Researcher: The target, a transglutaminase-like superfamily protein from Mesorhizobium, has this sequence: MLSTPNEIERIARMARAILEPIWCRWHLLDSGTVPPIPSLNTCGRSSLFLERALRDGGIDASVCRGVPQDGLELGFFDGASWRAHSWVEAEGRIIDITADQFGAPPVVIVPHPERRYRGGGRDTAAPEAIARRHRLVDEIWPLWLALASAKGRS

The starting design is a 74-residue minibinder: KEDRSREEIRAIYKQIIDRFMKRLRKRFGRGDDDDDDFETLESLAEAIVQLFRRSADDVDEERRRRRRRRREDD

A model of the two together, with the target as the first chain:
Amino acid sequence: MLSTPNEIERIARMARAILEPIWCRWHLLDSGTVPPIPSLNTCGRSSLFLERALRDGGIDASVCRGVPQDGLELGFFDGASWRAHSWVEAEGRIIDITADQFGAPPVVIVPHPERRYRGGGRDTAAPEAIARRHRLVDEIWPLWLALASAKGRS
Amino acid sequence: KEDRSREEIRAIYKQIIDRFMKRLRKRFGRGDDDDDDFETLESLAEAIVQLFRRSADDVDEERRRRRRRRREDD
Repeated sequence: MLSTPNEIERIARMARAILEPIWCRWHLLDSGTVPPIPSLNTCGRSSLFLERALRDGGIDASVCRGVPQDGLELGFFDGASWRAHSWVEAEGRIIDITADQFGAPPVVIVPHPERRYRGGGRDTAAPEAIARRHRLVDEIWPLWLALASAKGRS
Repeated sequence: KEDRSREEIRAIYKQIIDRFMKRLRKRFGRGDDDDDDFETLESLAEAIVQLFRRSADDVDEERRRRRRRRREDD
């Protein structure tokens, strides 16, 4: 069952709105400092949260990842180089709520394929780091549920 | 890394929450004439405040663990 583009955009913008204050928590836990662009280095956790939010809304969504390795041009092209990056794909679209860390708009929703995005390769994070992403997303998931309940009843 | 006090961490989070609520009210407030929408945003703000209260404690506890570990490892 396909969703309208308006619903994907609404969920993506809402997910980013919730995450923006959360990014500060994550940076304080990770390093003790908050960078000037809070989305920096949050794409894995942010994409996982967005994937869950889209799925909660009935949209079949998947986190995608690209890492420039072994000479391969993978990830996100920032205009000068390929950067390791994670985003979400759903219903033939690329949905990215953390590309502003690379100078792009805060929310990017474009048809797939898009030349700035190349998925591929394995997630090279250690198993403990992957588990931590899930725990951090689980921790904030009640915020999404609170918002979804507030949106109303069906 | 800076050693921020609990008070400084709370102040940072309060500023972030205030900015977040302003943006939410601007983007999502008053689509309809419905009082429940406003109470809903207040409920979300309360949940975020509770999470951030834990954040200050979590950061402070991690700093204490790091200081203890450093002394023991010397």

Where do they meet?

Modeller: The binder's two helices lie against a mostly helical surface. There the target offers nonpolar side chains, including Pro21, Leu28 and Leu143, among charged ones such as Glu20, Arg25 and Glu139. All structures and outcomes here are computer predictions, not measurements. Each design is compared with the parent sequence, meaning the best so far.

Researcher: Suppose Y13F, I16V and D36R go into the binder. What happens?

Modeller: Binding likely improves, so all three stay. On the first helix, Phe13 keeps tyrosine's contacts with target Arg25 and Leu28 and adds Cys24, while Val16 still meets Pro21 and Cys24. Arg36, in the loop, has no steady partner. Shedding the hydroxyl may suit this nonpolar patch, though no change is tested alone.

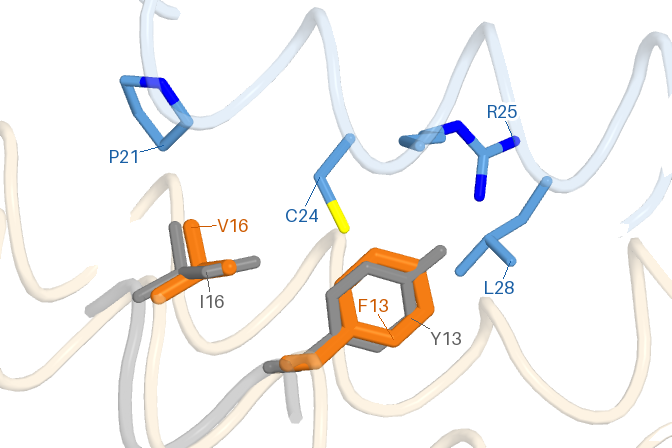
Y13F and I16V by target Pro21, Cys24, Arg25 and Leu28, with old side chains gray, new ones orange and target residues blue. The close-ups each come from a single predicted structure, whose polar contacts are dashed; only those that persist from model to model count as bonds in the text.

Researcher: Does a design with V59Y and E62R retain less affinity?

Modeller: No, predicted affinity is about the same, and the parent sequence stands. On the second helix, Tyr59 keeps target Leu29 but loses Leu28. Arg62 forms a salt bridge with target Asp30 but approaches the like-charged Arg132, so gains and losses may cancel.

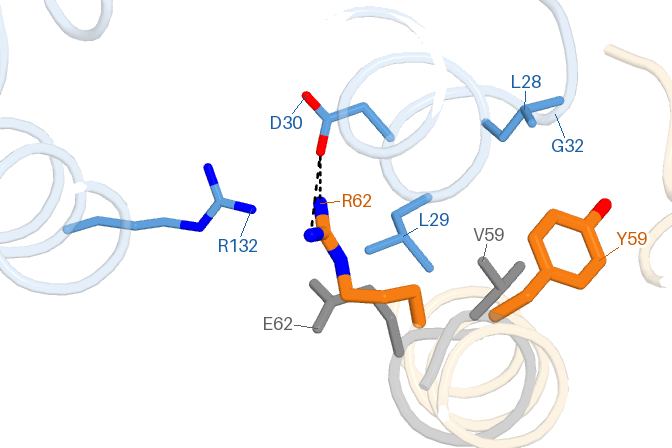
V59Y and E62R near target Leu28, Leu29, Asp30 and Arg132.

Researcher: Would V16I with T40A be an improvement?

Modeller: No, it is predicted to be roughly equal, so neither is kept. Ile16 meets the same target residues as valine, Pro21 and Cys24, and Ala40 still reaches target Ala150.

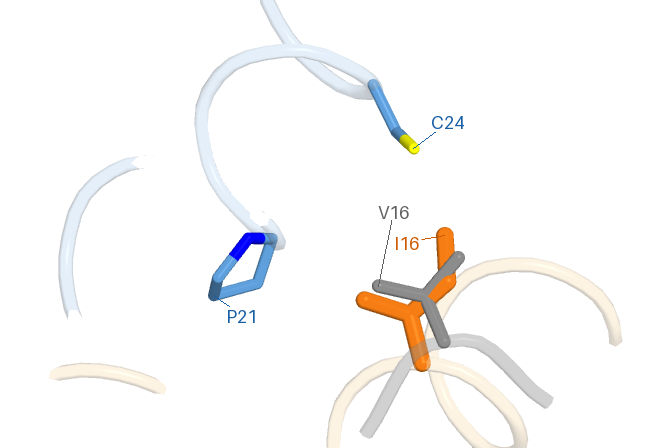
V16I beside target Pro21 and Cys24.

Researcher: How do F52V and E62D affect affinity?

Modeller: Predicted affinity decreases. Phe52 rests against target Pro21 and Arg25, which valine seems too short to reach. Position 62 only grazes target Leu29 either way, making the lost ring the likelier cause.

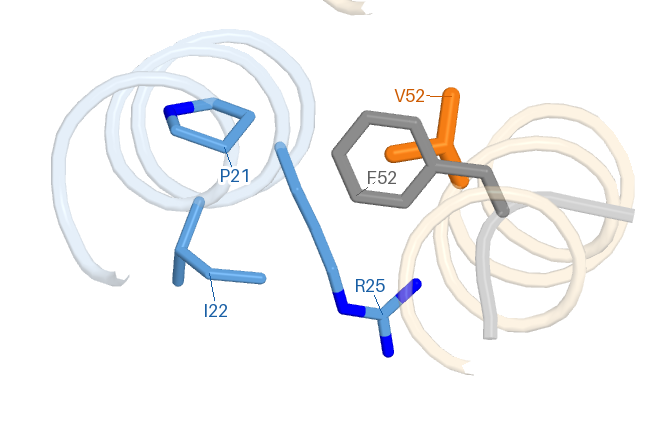
F52V near target Pro21, Ile22 and Arg25.

Researcher: Would D58K, V59Y and R70H be worth keeping?

Modeller: No, modelled binding declines. Asp58 forms a salt bridge with target Arg25, and lysine puts a positive charge there instead, probably causing repulsion. Tyr59 holds target Leu28 but loses Leu29, and position 70 stays out of contact.

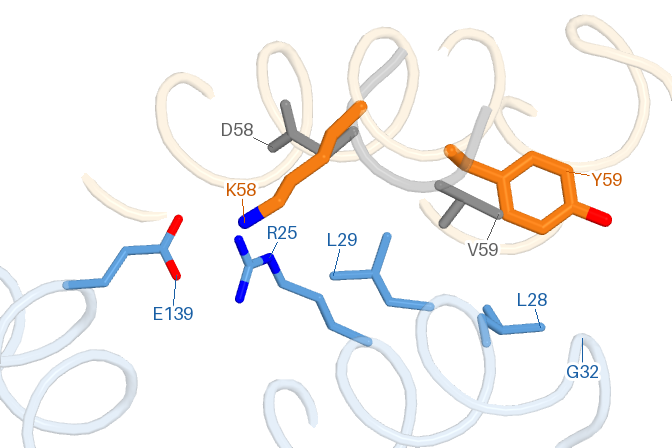
D58K and V59Y near target Arg25, Leu28, Leu29 and Glu139.

Researcher: Suppose we introduce T40M and S55W.

Modeller: Binding would probably weaken greatly, and no reliable arrangement of the complex emerges. In the parent sequence, Thr40 touches target Ala150 and Ser55 hydrogen-bonds to target Arg25. Tryptophan cannot copy serine's hydroxyl, and either larger side chain could crowd the interface.

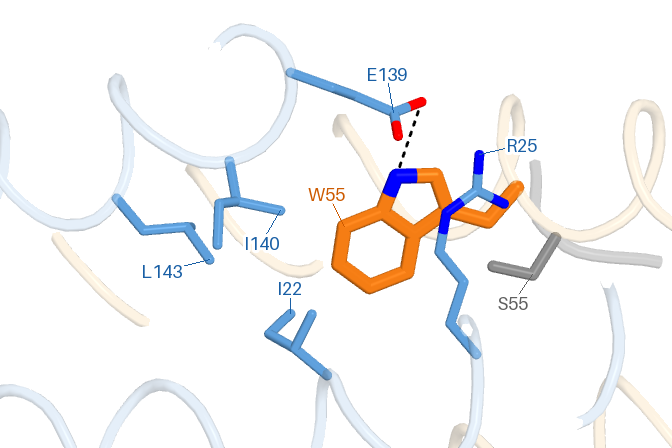
S55W among target Ile22, Arg25, Glu139 and Leu143.

Researcher: Do F20Y and L51Q leave less affinity?

Modeller: Yes, far less is predicted, and the binder's placement is uncertain. Phe20 lies against target Ala17 and Pro21, and Leu51 against target Arg25 and Glu139. Both changes add polar groups at packed positions, and either could be responsible.

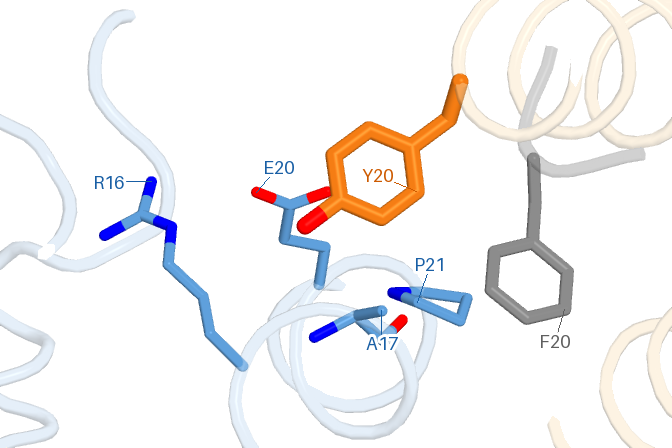
F20Y near target Ala17, Glu20 and Pro21, with the variant laid onto the earlier pose.

Researcher: Do F20Q, V59Y and R70H improve on the parent sequence?

Modeller: Yes, an improvement is predicted, and all three carry forward. The binder shifts: Gln20 meets target Pro21 and Cys24 instead of Ala17 and Pro21, Tyr59 rests on target Leu29, and His70 remains free. Binder Ile12 and Val16 gain target Leu28, though binder Arg23 loses its salt bridge to Glu20. Position 20 evidently tolerates some polarity, and the new seating may explain the gain.

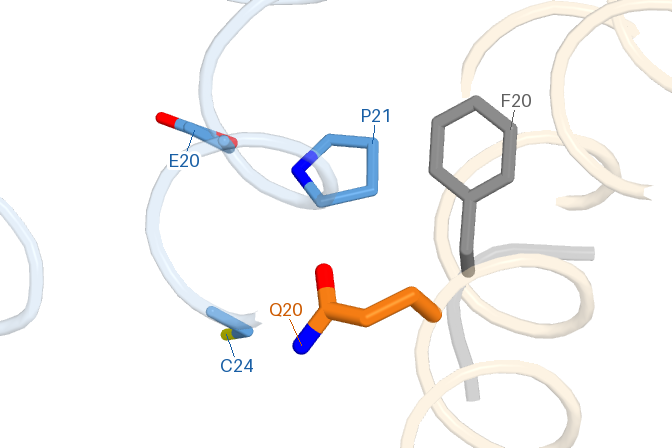
F20Q by target Glu20, Pro21 and Cys24, with the old binder laid onto the new pose.

Researcher: What is the effect of Q20P, L24N and F52I?

Modeller: Predicted affinity falls sharply, with no dependable docking. Proline may disrupt the first helix, asparagine is a poorer helix former than Leu24, which skims target Ala17, and isoleucine removes the ring that meets target Pro21 and Arg25.

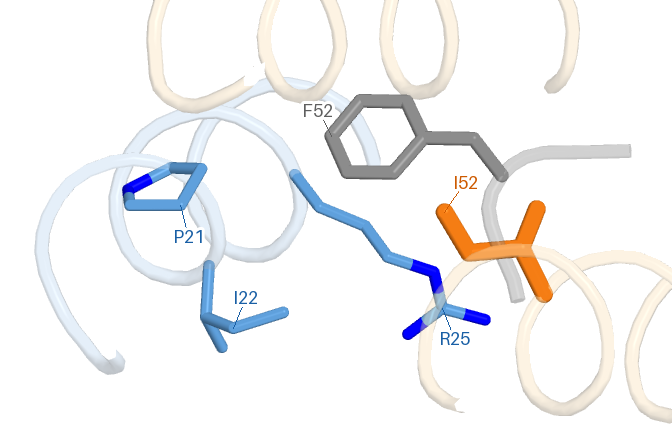
F52I near target Pro21, Ile22 and Arg25, with the variant laid onto the earlier pose.

Researcher: Are E2K, D58S and E62Y worth adopting?

Modeller: No, computed binding declines steeply. In the parent sequence, Glu62 now forms salt bridges with target Arg132 and Arg135; tyrosine trades them for contact with Leu29. Ser58 gives up target Arg25, and the binder shifts, separating its Arg54 from target Glu139. Position 2 has no steady contact, so the lost charge pairs probably matter most.

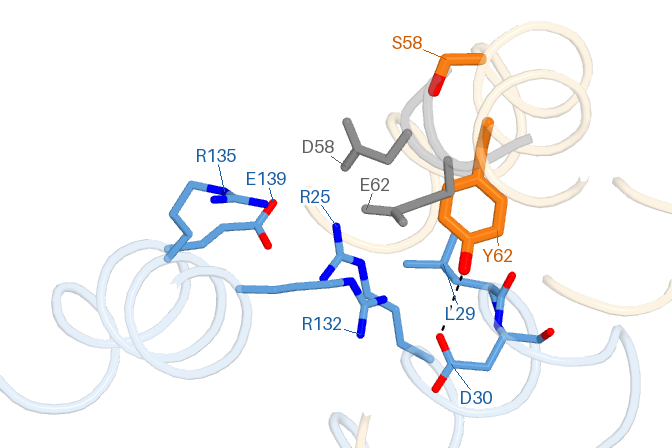
E62Y and D58S near target Arg25, Leu29, Arg132 and Arg135.

Researcher: Suppose D32G and A47M are introduced.

Modeller: Binding likely improves, and both are kept. Ala47, on the second helix, hardly reaches target Leu143, whereas methionine's long nonpolar chain meets Pro142, Leu143 and Ala146. Filling that space is a plausible explanation, although Gly32, without touching the target, might help the loop settle.

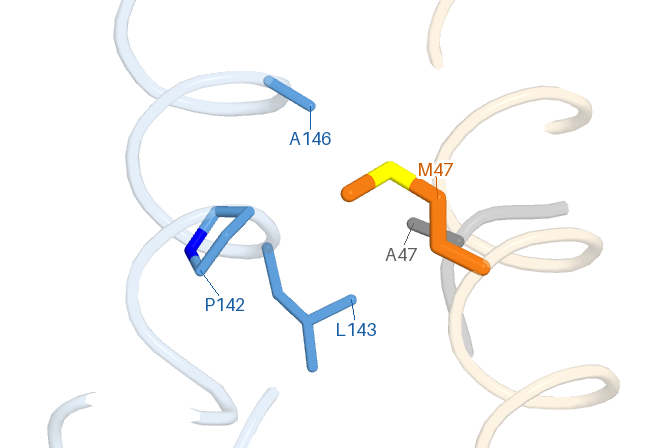
A47M against target Pro142, Leu143 and Ala146.

Researcher: Does a design with L44I, D58S and R69F retain less affinity?

Modeller: Yes, much less is predicted. The binder shifts, position 44 trades target Leu143 for Leu147, and Ser58 again loses target Arg25. Phe69 makes fuller contact than arginine, at target Glu128 and Ala129, but apparently cannot compensate.

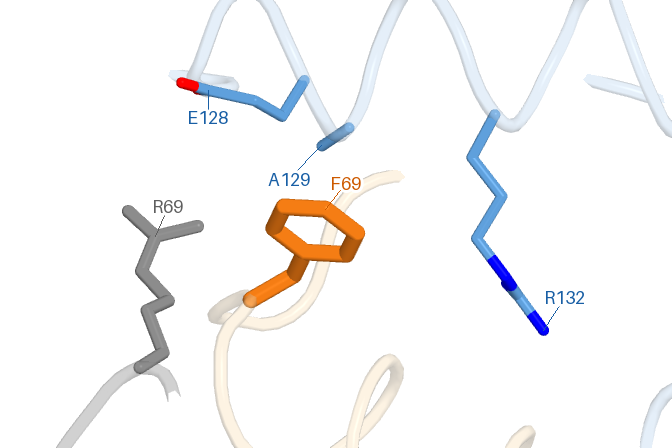
R69F near target Glu128, Ala129 and Arg132, with the old binder laid onto the new pose.

Researcher: Would D58N with Y59G be an improvement?

Modeller: No, the prediction is a large step backward, with no trustworthy binding position. Asparagine has aspartate's shape but lacks the charge that pairs with target Arg25. Glycine removes the ring lying on target Leu29 and may loosen the helix.

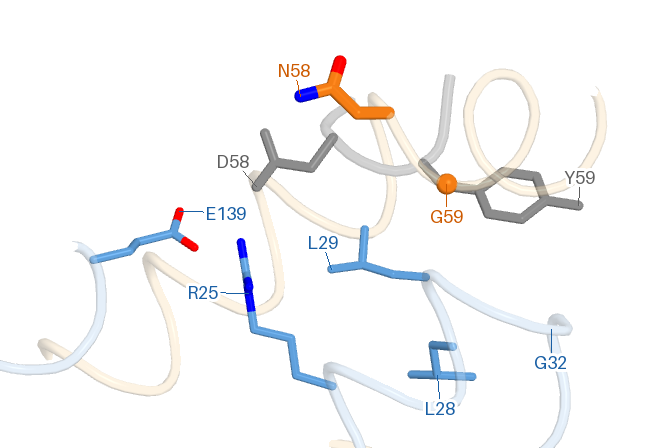
Y59G and D58N near target Arg25, Leu29 and Glu139.

Researcher: How do D34Y and R36Q affect affinity?

Modeller: Predicted affinity increases, giving a new parent sequence. In the loop, Asp34 only brushes target Met14, while tyrosine spreads across Arg13, Met14 and Ala17. Gln36 keeps target Leu147 and removes a positive charge near target Arg10. Binder Asp37 also gains a salt bridge with target Arg153. Both added packing and reduced repulsion could contribute.

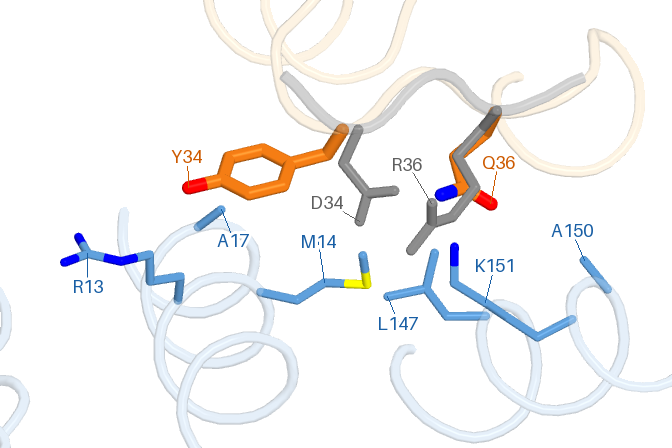
R36Q and D34Y near target Arg13, Met14, Ala17 and Leu147.

Researcher: Would Y34S and Q36E be worth keeping?

Modeller: No, modelled binding declines greatly. Ser34 loses all the ring's contacts, and Glu36 leaves target Leu147 for a salt bridge with Arg153. Binder Phe28 and Leu44 also lose target Ile18. One new charge pair seemingly cannot replace that packing.

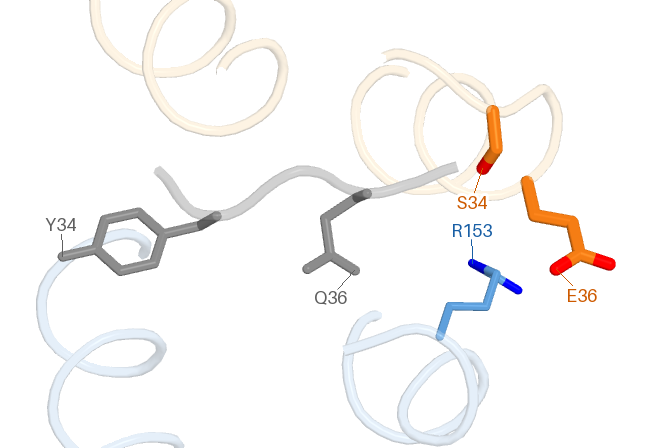
Q36E and Y34S with target Arg153, the old binder laid onto the new pose.

Researcher: Suppose we introduce T40A and E62R.

Modeller: Binding would probably weaken greatly. Ala40 only skims target Leu147 and Ala150, where threonine sits snugly. Arg62 gives up the salt bridges to target Arg132 and Arg135 for contact and a backbone hydrogen bond with Leu29, and the binder shifts. Each change appeared earlier in a design with little predicted effect, but these positions have since gained contacts, so there is probably more to lose.

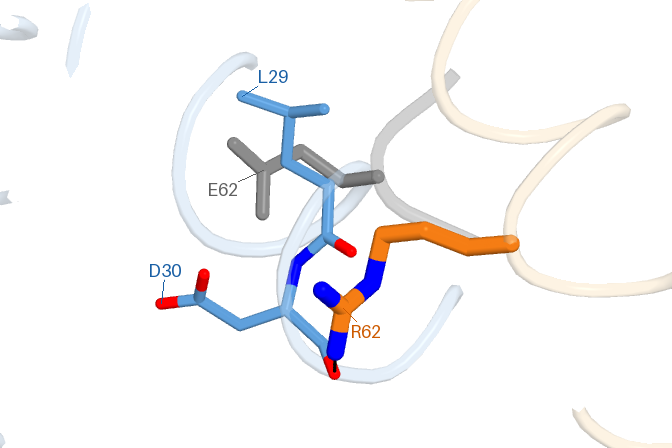
E62R near target Leu29 and Asp30, with the old binder laid onto the new pose.

Researcher: Which design is best overall?

Modeller: The one that adds D34Y and R36Q. It is predicted to bind far better than the start, with a confidently modelled interface: KEDRSREEIRAIFKQVIDRQMKRLRKRFGRGGDYDQDFETLESLAEMIVQLFRRSADDYDEERRRRRRRHREDD

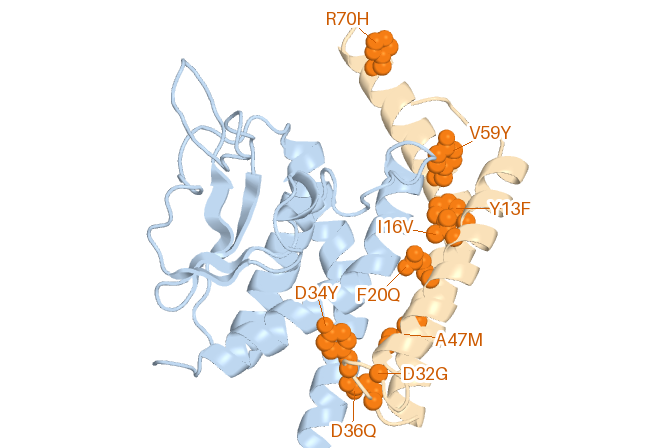
The final complex, target pale blue and binder pale orange, with side chains that differ from the start as orange spheres.

Researcher: What does this target want from a binder?

Modeller: The predictions favor broad packing with matched charges, though most changes come in groups, so individual roles are inferred. Binder Phe13 and Val16 cover the target's Cys24 to Leu28 stretch, with Gln20 beside Pro21. Phe28 and Tyr34 lay rings near target Met14 and Ala17. Thr40, Leu44, Met47 and Ile48 supply mostly nonpolar surface from target Pro142 to Ala150.

Around target Arg25, the predictions favor a binder with nonpolar Leu51, aromatic Phe52, a small hydrogen-bonding Ser55 and negative Asp58, plus negative Glu62 for target Arg132 and Arg135. They argue against removing those negative charges, shrinking the rings at 34 or 52, adding bulk at 40 and 55 together, or putting proline or glycine into the contacting helices.